Designing a minibinder against a UPF0102 protein

The target is DCO72_05935, a UPF0102 family protein from Oscillospiraceae, or possibly one domain of it. Its site consists of a largely hydrophobic helix face and a nearby strand, whose backbone offers hydrogen-bonding partners.

Target sequence: MTKHEKGALGEIAVAYYLEALGYEILCRNFRIRGGEIDIIAIKGETLCFVEVKTRRLGTAVSGVEAVDRRKQFLIIRASYAYCEKYQIIEENWYFRYDIAEVTTWNDRIIDIDYLENAFDESGFHDDSQKFF

Starting binder, 93 residues: DVVEELVRMFLRIAAKVAREQGKLVEVTFIDANGKEITLTFDPSKIDQADEAFERLKAAGFDLESLRETYEANDGSPEAIRAIFKKIKLEPLV

This is the structural model for those sequences.
């Protein structure tokens, strides 16, 4: 199984996991210039922007550093682009940025570790005049 | 072979959801003839995914239909999504 196929399988598994928890999947692989979001899902008044990371069992890599500040910025920027494109009024929604860590062994998915609120906008002030 | 692993992955996710939610989870498979086979996952049980797969096979679910779907789409991500459309999972209240 290629790296691309493993990534697609992980995203499909996470989407199914979210649907089983009552989420509706709004979009997969939303892309803009310089950013992308793997899964966009909704439940109640919460709009979730999900980054899916796939890794092999036996790699001792901390999941916390899997999505650095630069990647977080690009995901947040892409989330606002999504809302603008589909005319979503952000004041009506709780935004949540999640990370789903998918663990594989012999090309099989053996676990999903779902991290709600893995990061937020609290270091990125977005108003009409600047965004950090 | 690949399709069996995909179905087993799906069942492992269902078992995980049942355990995490503390609720019974019902999974319904729909074959090409419209036959529905329903499996229930109990949050108090461990290692139920393999048993569930054997029960699915014993109930006569048409895995070959899923293999044909997978092969007709060249094993692409679209093939995997097509297989998932034949499987419905609902947590019971």
């Amino acid at each position: 199984m290629t790296k691309h196929e493993k990534g697609a399988l992980g995203e499909i598994a996470v989407a199914y996991y979210l649907e089983a928890l009552g989420y509706e999947i709004l979009c997969r692989n939303f892309r803009i210039r310089g950013g992308e979001i793997d899964i966009i899902a909704i439940k109640g008044e919460t709009l979730c922007f999900v980054e899916v990371k796939t890794r092999r069992l036996g790699t001792a890599v901390s999941g916390v550093e899997a999505v650095d500040r630069r990647k977080q910025f690009l995901i947040i920027r892409a989330s606002y682009a999504y809302c603008e494109k589909y005319q979503i009024i952000e004041e009506n929604w709780y935004f949540r940025y999640d990370i789903a860590e998918v663990t594989t062994w012999n090309d099989r998915i053996i676990d999903i570790d779902y991290l709600e609120n893995a990061f937020d906008e609290s270091g990125f002030h977005d108003d009409s005049q600047k965004f950090f | 072979d690949v399709v069996e692993e995909l179905v087993r992955m799906f069942l492992r996710i269902a078992a995980k959801v049942a355990r995490e939610q503390g609720k019974l989870v019902e999974v319904t498979f729909i074959d090409a003839n419209g036959k529905e086979i329903t499996l229930t996952f109990d949050p108090s049980k461990i290692d139920q995914a393999d048993e569930a797969f054997e029960r699915l096979k014993a109930a006569g679910f048409d895995l070959e239909s899923l293999r044909e779907t997978y092969e007709a789409n060249d094993g692409s991500p679209e093939a995997i999504r097509a297989i998932f459309k034949k499987i419905k999972l609902e947590p019971l209240v």

The binder's first helix lies against target L9, A13, Y16, Y17, A20 and L21 and reaches the strand from target R108 to I112. Its fourth helix and third strand add further contacts. All structures and outcomes here come from prediction, so real binding may differ. Each mutant is built on the current lead, initially the starting binder, and compared with it. Replacements are always in the binder.

K16F, in the first helix, is predicted to weaken binding. The lysine packs against target Y17 and I112, forms a salt bridge with target D111 and donates a hydrogen bond to the I112 backbone. Phenylalanine keeps the packing but can make neither polar interaction, which probably explains the loss, even though binder R19 now pairs with target D111.

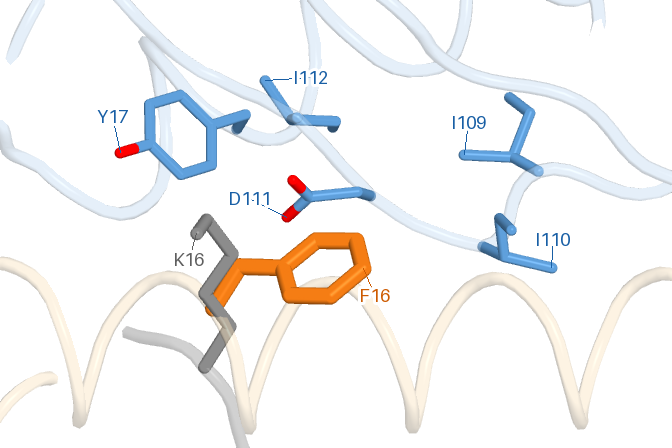
K16F beside target Y17 and I109 to I112, with the old side chain gray, the new one orange and the target's residues blue. In every panel, a dashed line is a polar contact in that particular model; the text goes by what most predictions agree on, which may be fewer bonds.

With Q21M, computed binding goes down sharply. The glutamine, further along the same helix, rests against target L21. Methionine might seem a natural neighbor for leucine, but the mutant has no reliable bound structure from which to read a cause.

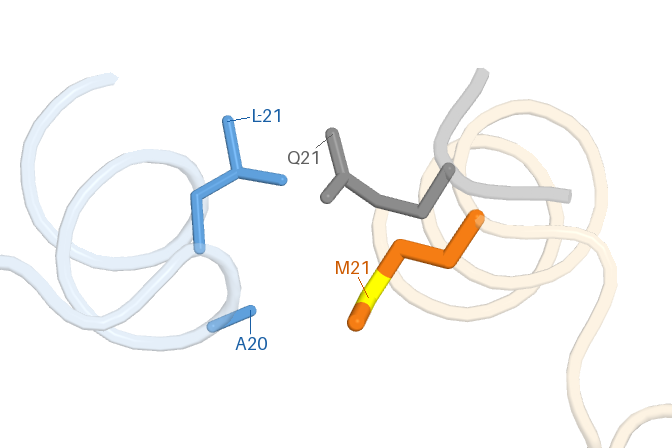
Q21M with target A20 and L21.

The double mutant K16F with V17I is expected to be a much weaker binder. Besides removing the lysine's amino group, it enlarges a valine that sits against target Y17 and A20. Crowding is possible, but the complex is too uncertain to show it, and V17I is not tested alone.

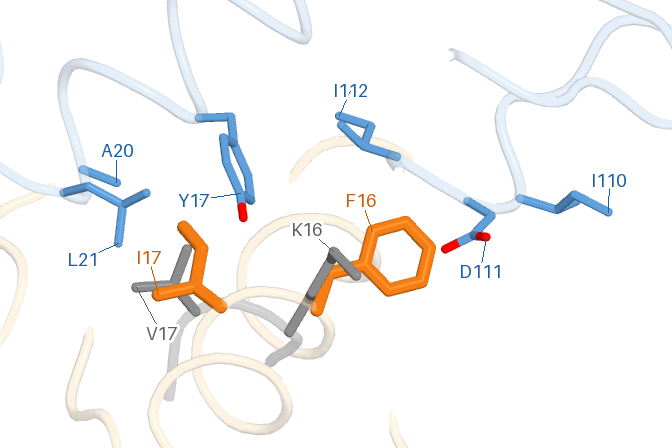
K16F and V17I with target Y17, A20, L21 and I110 to I112.

K16S is expected to hurt. Serine hydrogen-bonds to target D111, but gives up the lysine's packing and its bond to the target I112 backbone, while binder E20 loses hold of target Y17. Polarity alone is apparently insufficient at position 16, where reach also seems to matter.

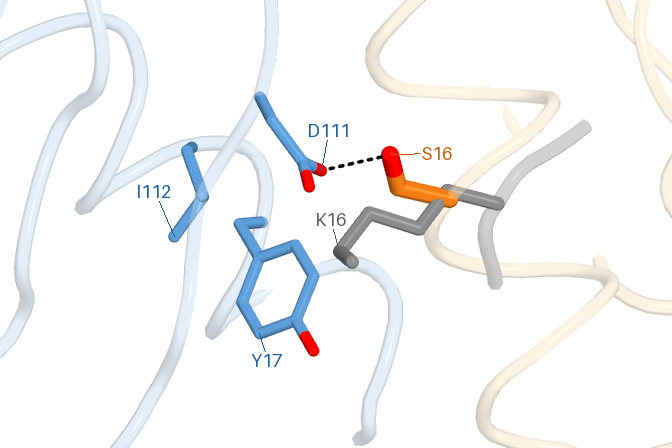
K16S with target Y17, D111 and I112.

E5R is predicted to weaken binding greatly. Near the start of the first helix, the glutamate forms a salt bridge with target R108. Arginine would put two positive charges together, so repulsion is a reasonable inference, although the mutant cannot be placed on the target with confidence.

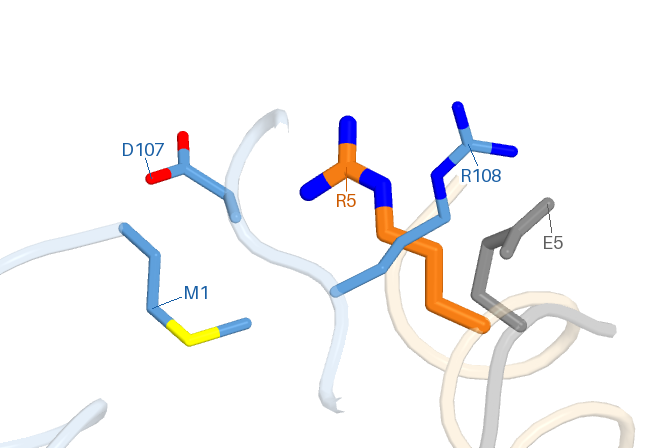
E5R with target M1, D107 and R108.

Computed binding falls steeply when M9Y is combined with L89M. Binder M9 fits among target L9, A13 and I109, and binder L89, on the third strand, covers target Y16 and A20. A rigid tyrosine may fit poorly where a flexible methionine sits, but no dependable complex emerges and either replacement could be responsible.

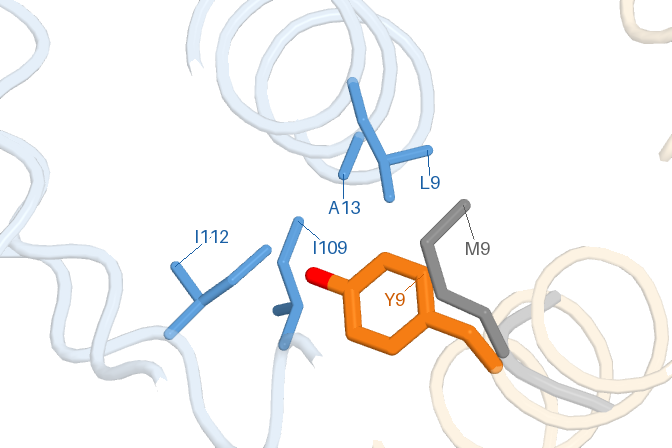
M9Y with target L9, A13, I109 and I112.

K16Y is expected to hurt badly. Like phenylalanine and serine, tyrosine lacks the lysine's long, flexible chain and charged tip. Its contacts cannot be established, so why it fares worse than those two is unclear.

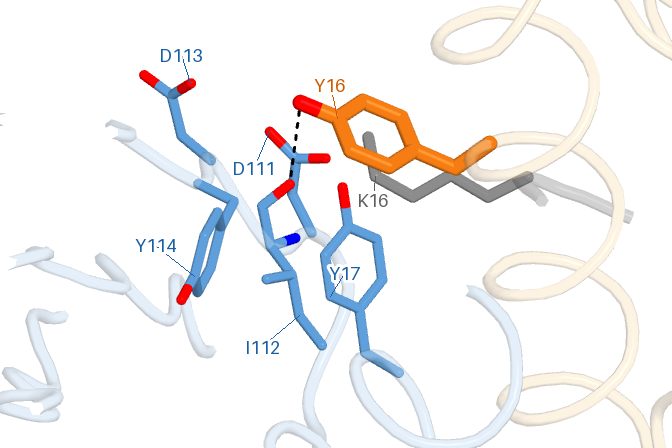
K16Y with target Y17 and D111 to Y114.

R12W is predicted to strengthen binding. The arginine, in the first helix, makes a hydrogen bond to the backbone of target I109. Tryptophan gives this up and lies across target I110, D111 and I112. Burying a broad ring against this isoleucine-rich strand is probably worth more than one hydrogen bond. This mutant becomes the current lead.

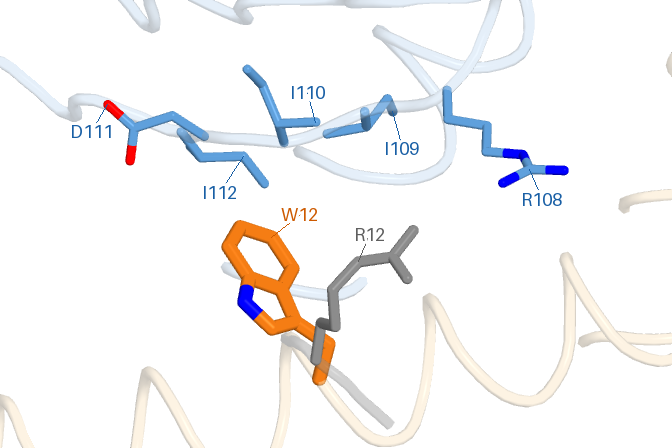
R12W with the target strand from R108 to I112.

Y70F leaves computed binding about the same. Neither residue at this position in the third helix makes a lasting contact with the target, so removing the hydroxyl appears to matter little in this design. The current lead keeps its tyrosine.

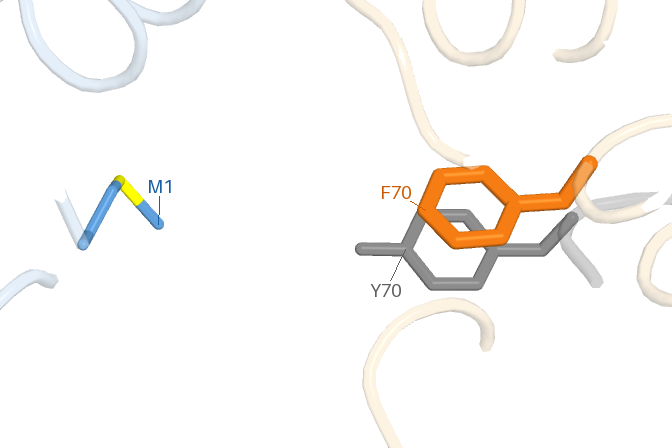
Y70F with target M1.

M9W together with W12Y gives what is expected to be a far weaker binder. Tryptophan at position 9 touches target I109 but loses the methionine's contacts with target L9 and A13. Tyrosine at position 12 gains hydrogen bonds to target D111 and the I110 backbone, but no longer reaches target I112. Binder I13 also leaves target Y16. The new polar bonds seem not to repay the lost packing, though the blame cannot be divided between the replacements.

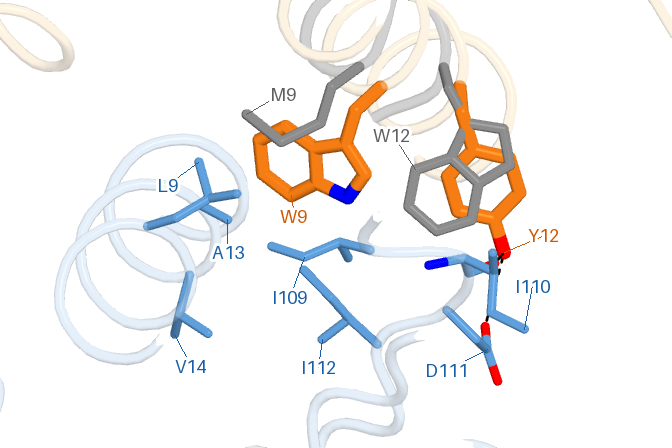
M9W and W12Y with target L9, A13, V14 and I109 to I112.

F84M, in the fourth helix, is predicted to make little difference. Phenylalanine touches target Y16 and E19, whereas methionine keeps only Y16, and binder F10 picks up target I12. Either hydrophobic side chain seems adequate here, and the replacement is not carried forward.

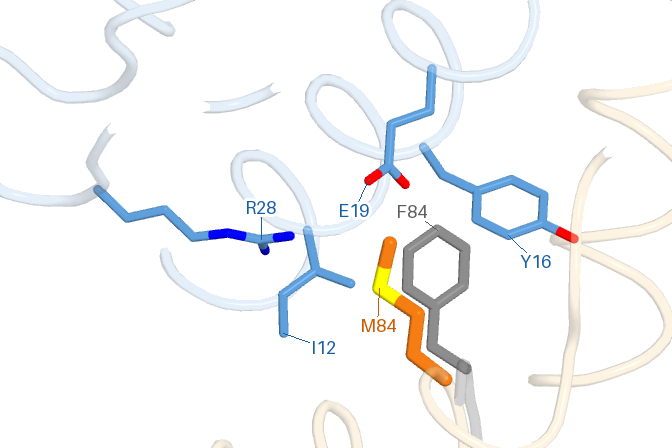
F84M with target I12, Y16, E19 and R28.

Computed binding goes down with F10R. Both residues at this first-helix position pack against target Y16, but neighboring contacts suffer: binder I13, E20 and Q21 lose their packing on target I112, Y17 and L21, respectively. Binder R8 also comes close to the like-charged target R108. The long, charged arginine may disturb how the whole helix sits.

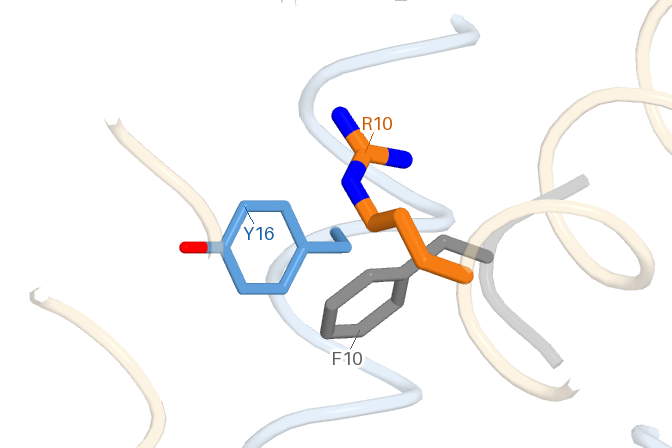
F10R with target Y16.

E20W is predicted to weaken binding. The glutamate, late in the first helix, packs against target Y17 and hydrogen-bonds to it. Tryptophan adds contact with target L21 but loses that bond, and binder K16 loses its bond to the target I112 backbone. Extra hydrophobic surface seems a poor trade where it costs these polar links.

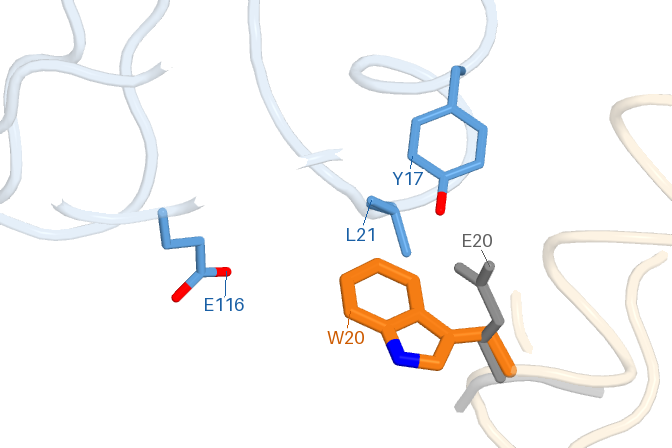
E20W with target Y17, L21 and E116.

F10A is expected to help. Alanine still touches target Y16, while binder V2 gains target M1 and binder Y70 now packs against and hydrogen-bonds to target E5. In exchange, binder I13 loses target A13 and I112, and binder K16 loses its salt bridge. A small residue may let the binder settle differently, as neither phenylalanine nor arginine does. The current lead now carries R12W and F10A.

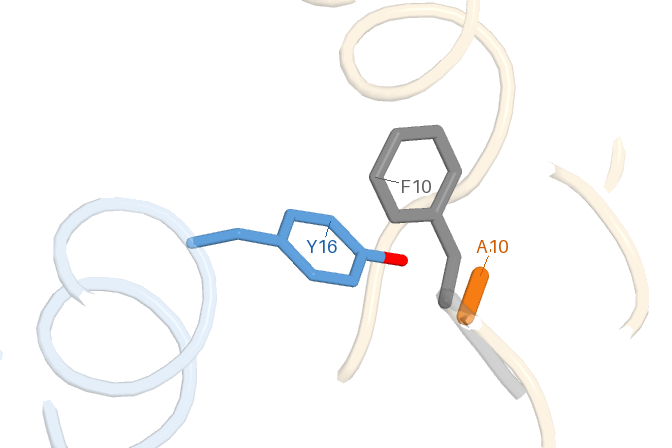
F10A with target Y16.

Pairing E5R with A10G lowers computed binding. The salt bridge to target R108 disappears, leaving the arginine only grazing target N106 and D107, and glycine all but loses target Y16. Binder V2, I80 and R81 also shed packing contacts. Unfavorable charge and glycine's tendency to loosen a helix could each contribute.

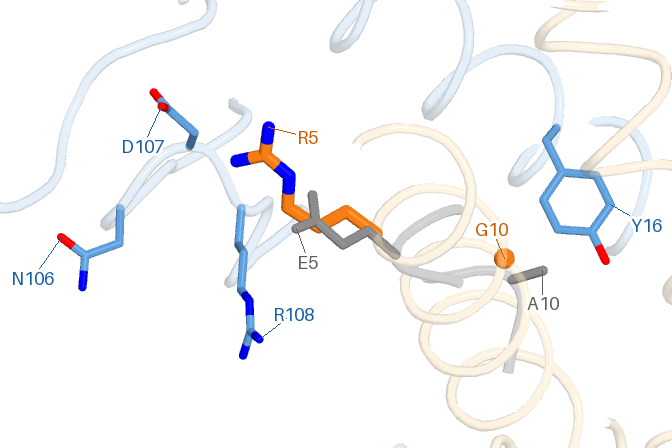
E5R and A10G with target Y16 and N106 to R108.

The P77H mutant is expected to be a weaker binder. The proline, in the fourth helix, nestles against target H4 and A8. Histidine touches target I12 instead, and binder Y70 loses its packing on target E5. The compact proline ring probably suits this close approach better than a larger, polar one.

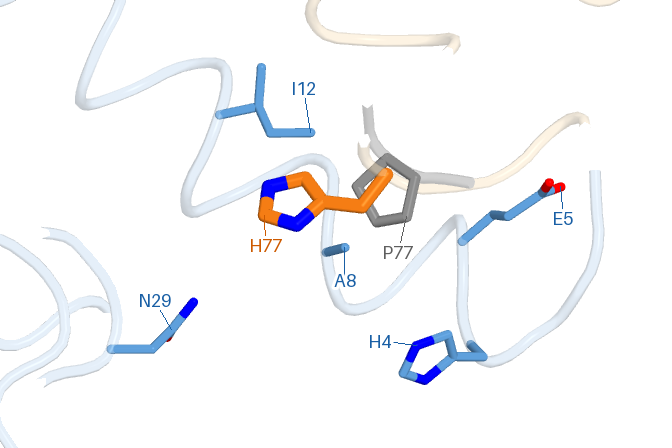
P77H with target H4, E5, A8, I12 and N29.

E5S with L89I is predicted to strengthen binding. Serine gives up the salt bridge and only brushes target R108, while isoleucine covers target Y16 and A20 just as leucine does. Isoleucine's branching generally suits a strand, but the contacts do not explain the gain, and neither replacement is tested alone. The salt bridge is evidently dispensable in this setting, and both replacements are kept.

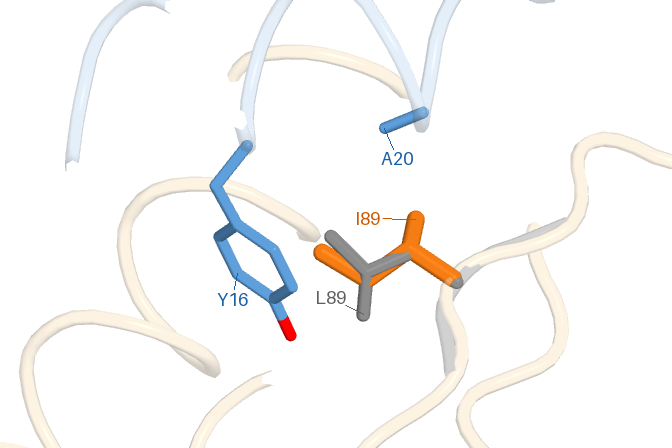
L89I with target Y16 and A20.

This mutant is the best design overall. It carries E5S, F10A, R12W and L89I, its interface is modelled with confidence, and its predicted binding is far stronger than that of the starting binder.

Final sequence: DVVESLVRMALWIAAKVAREQGKLVEVTFIDANGKEITLTFDPSKIDQADEAFERLKAAGFDLESLRETYEANDGSPEAIRAIFKKIKIEPLV

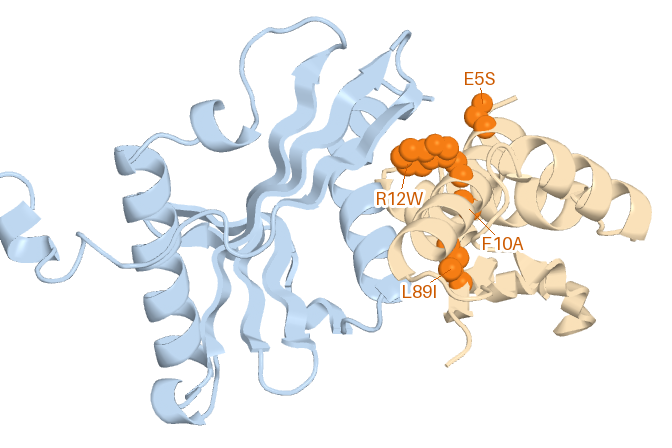
The final complex, with the target pale blue, the binder pale orange and the side chains that differ from the start as orange spheres.

For this target, the predictions favor a first helix that combines hydrophobic packing with a few well-placed polar groups. Position 12 does best with tryptophan across target I110 to I112, and position 10 with alanine against target Y16. Lysine at 16 and glutamate at 20 supply hydrogen bonds to the target I112 backbone and target Y17. Binder M9, I13, V17 and Q21 line the target helix, supported by a compact proline at 77, phenylalanine or methionine at 84 and a branched hydrophobic residue at 89. Position 5 can be small and neutral.

The predictions argue against arginine at 5 or 10, aromatic residues or serine at 16, tryptophan at 20, methionine at 21 and histidine at 77. Aromatic residues at 9 are also suspect, although they appear only alongside other replacements.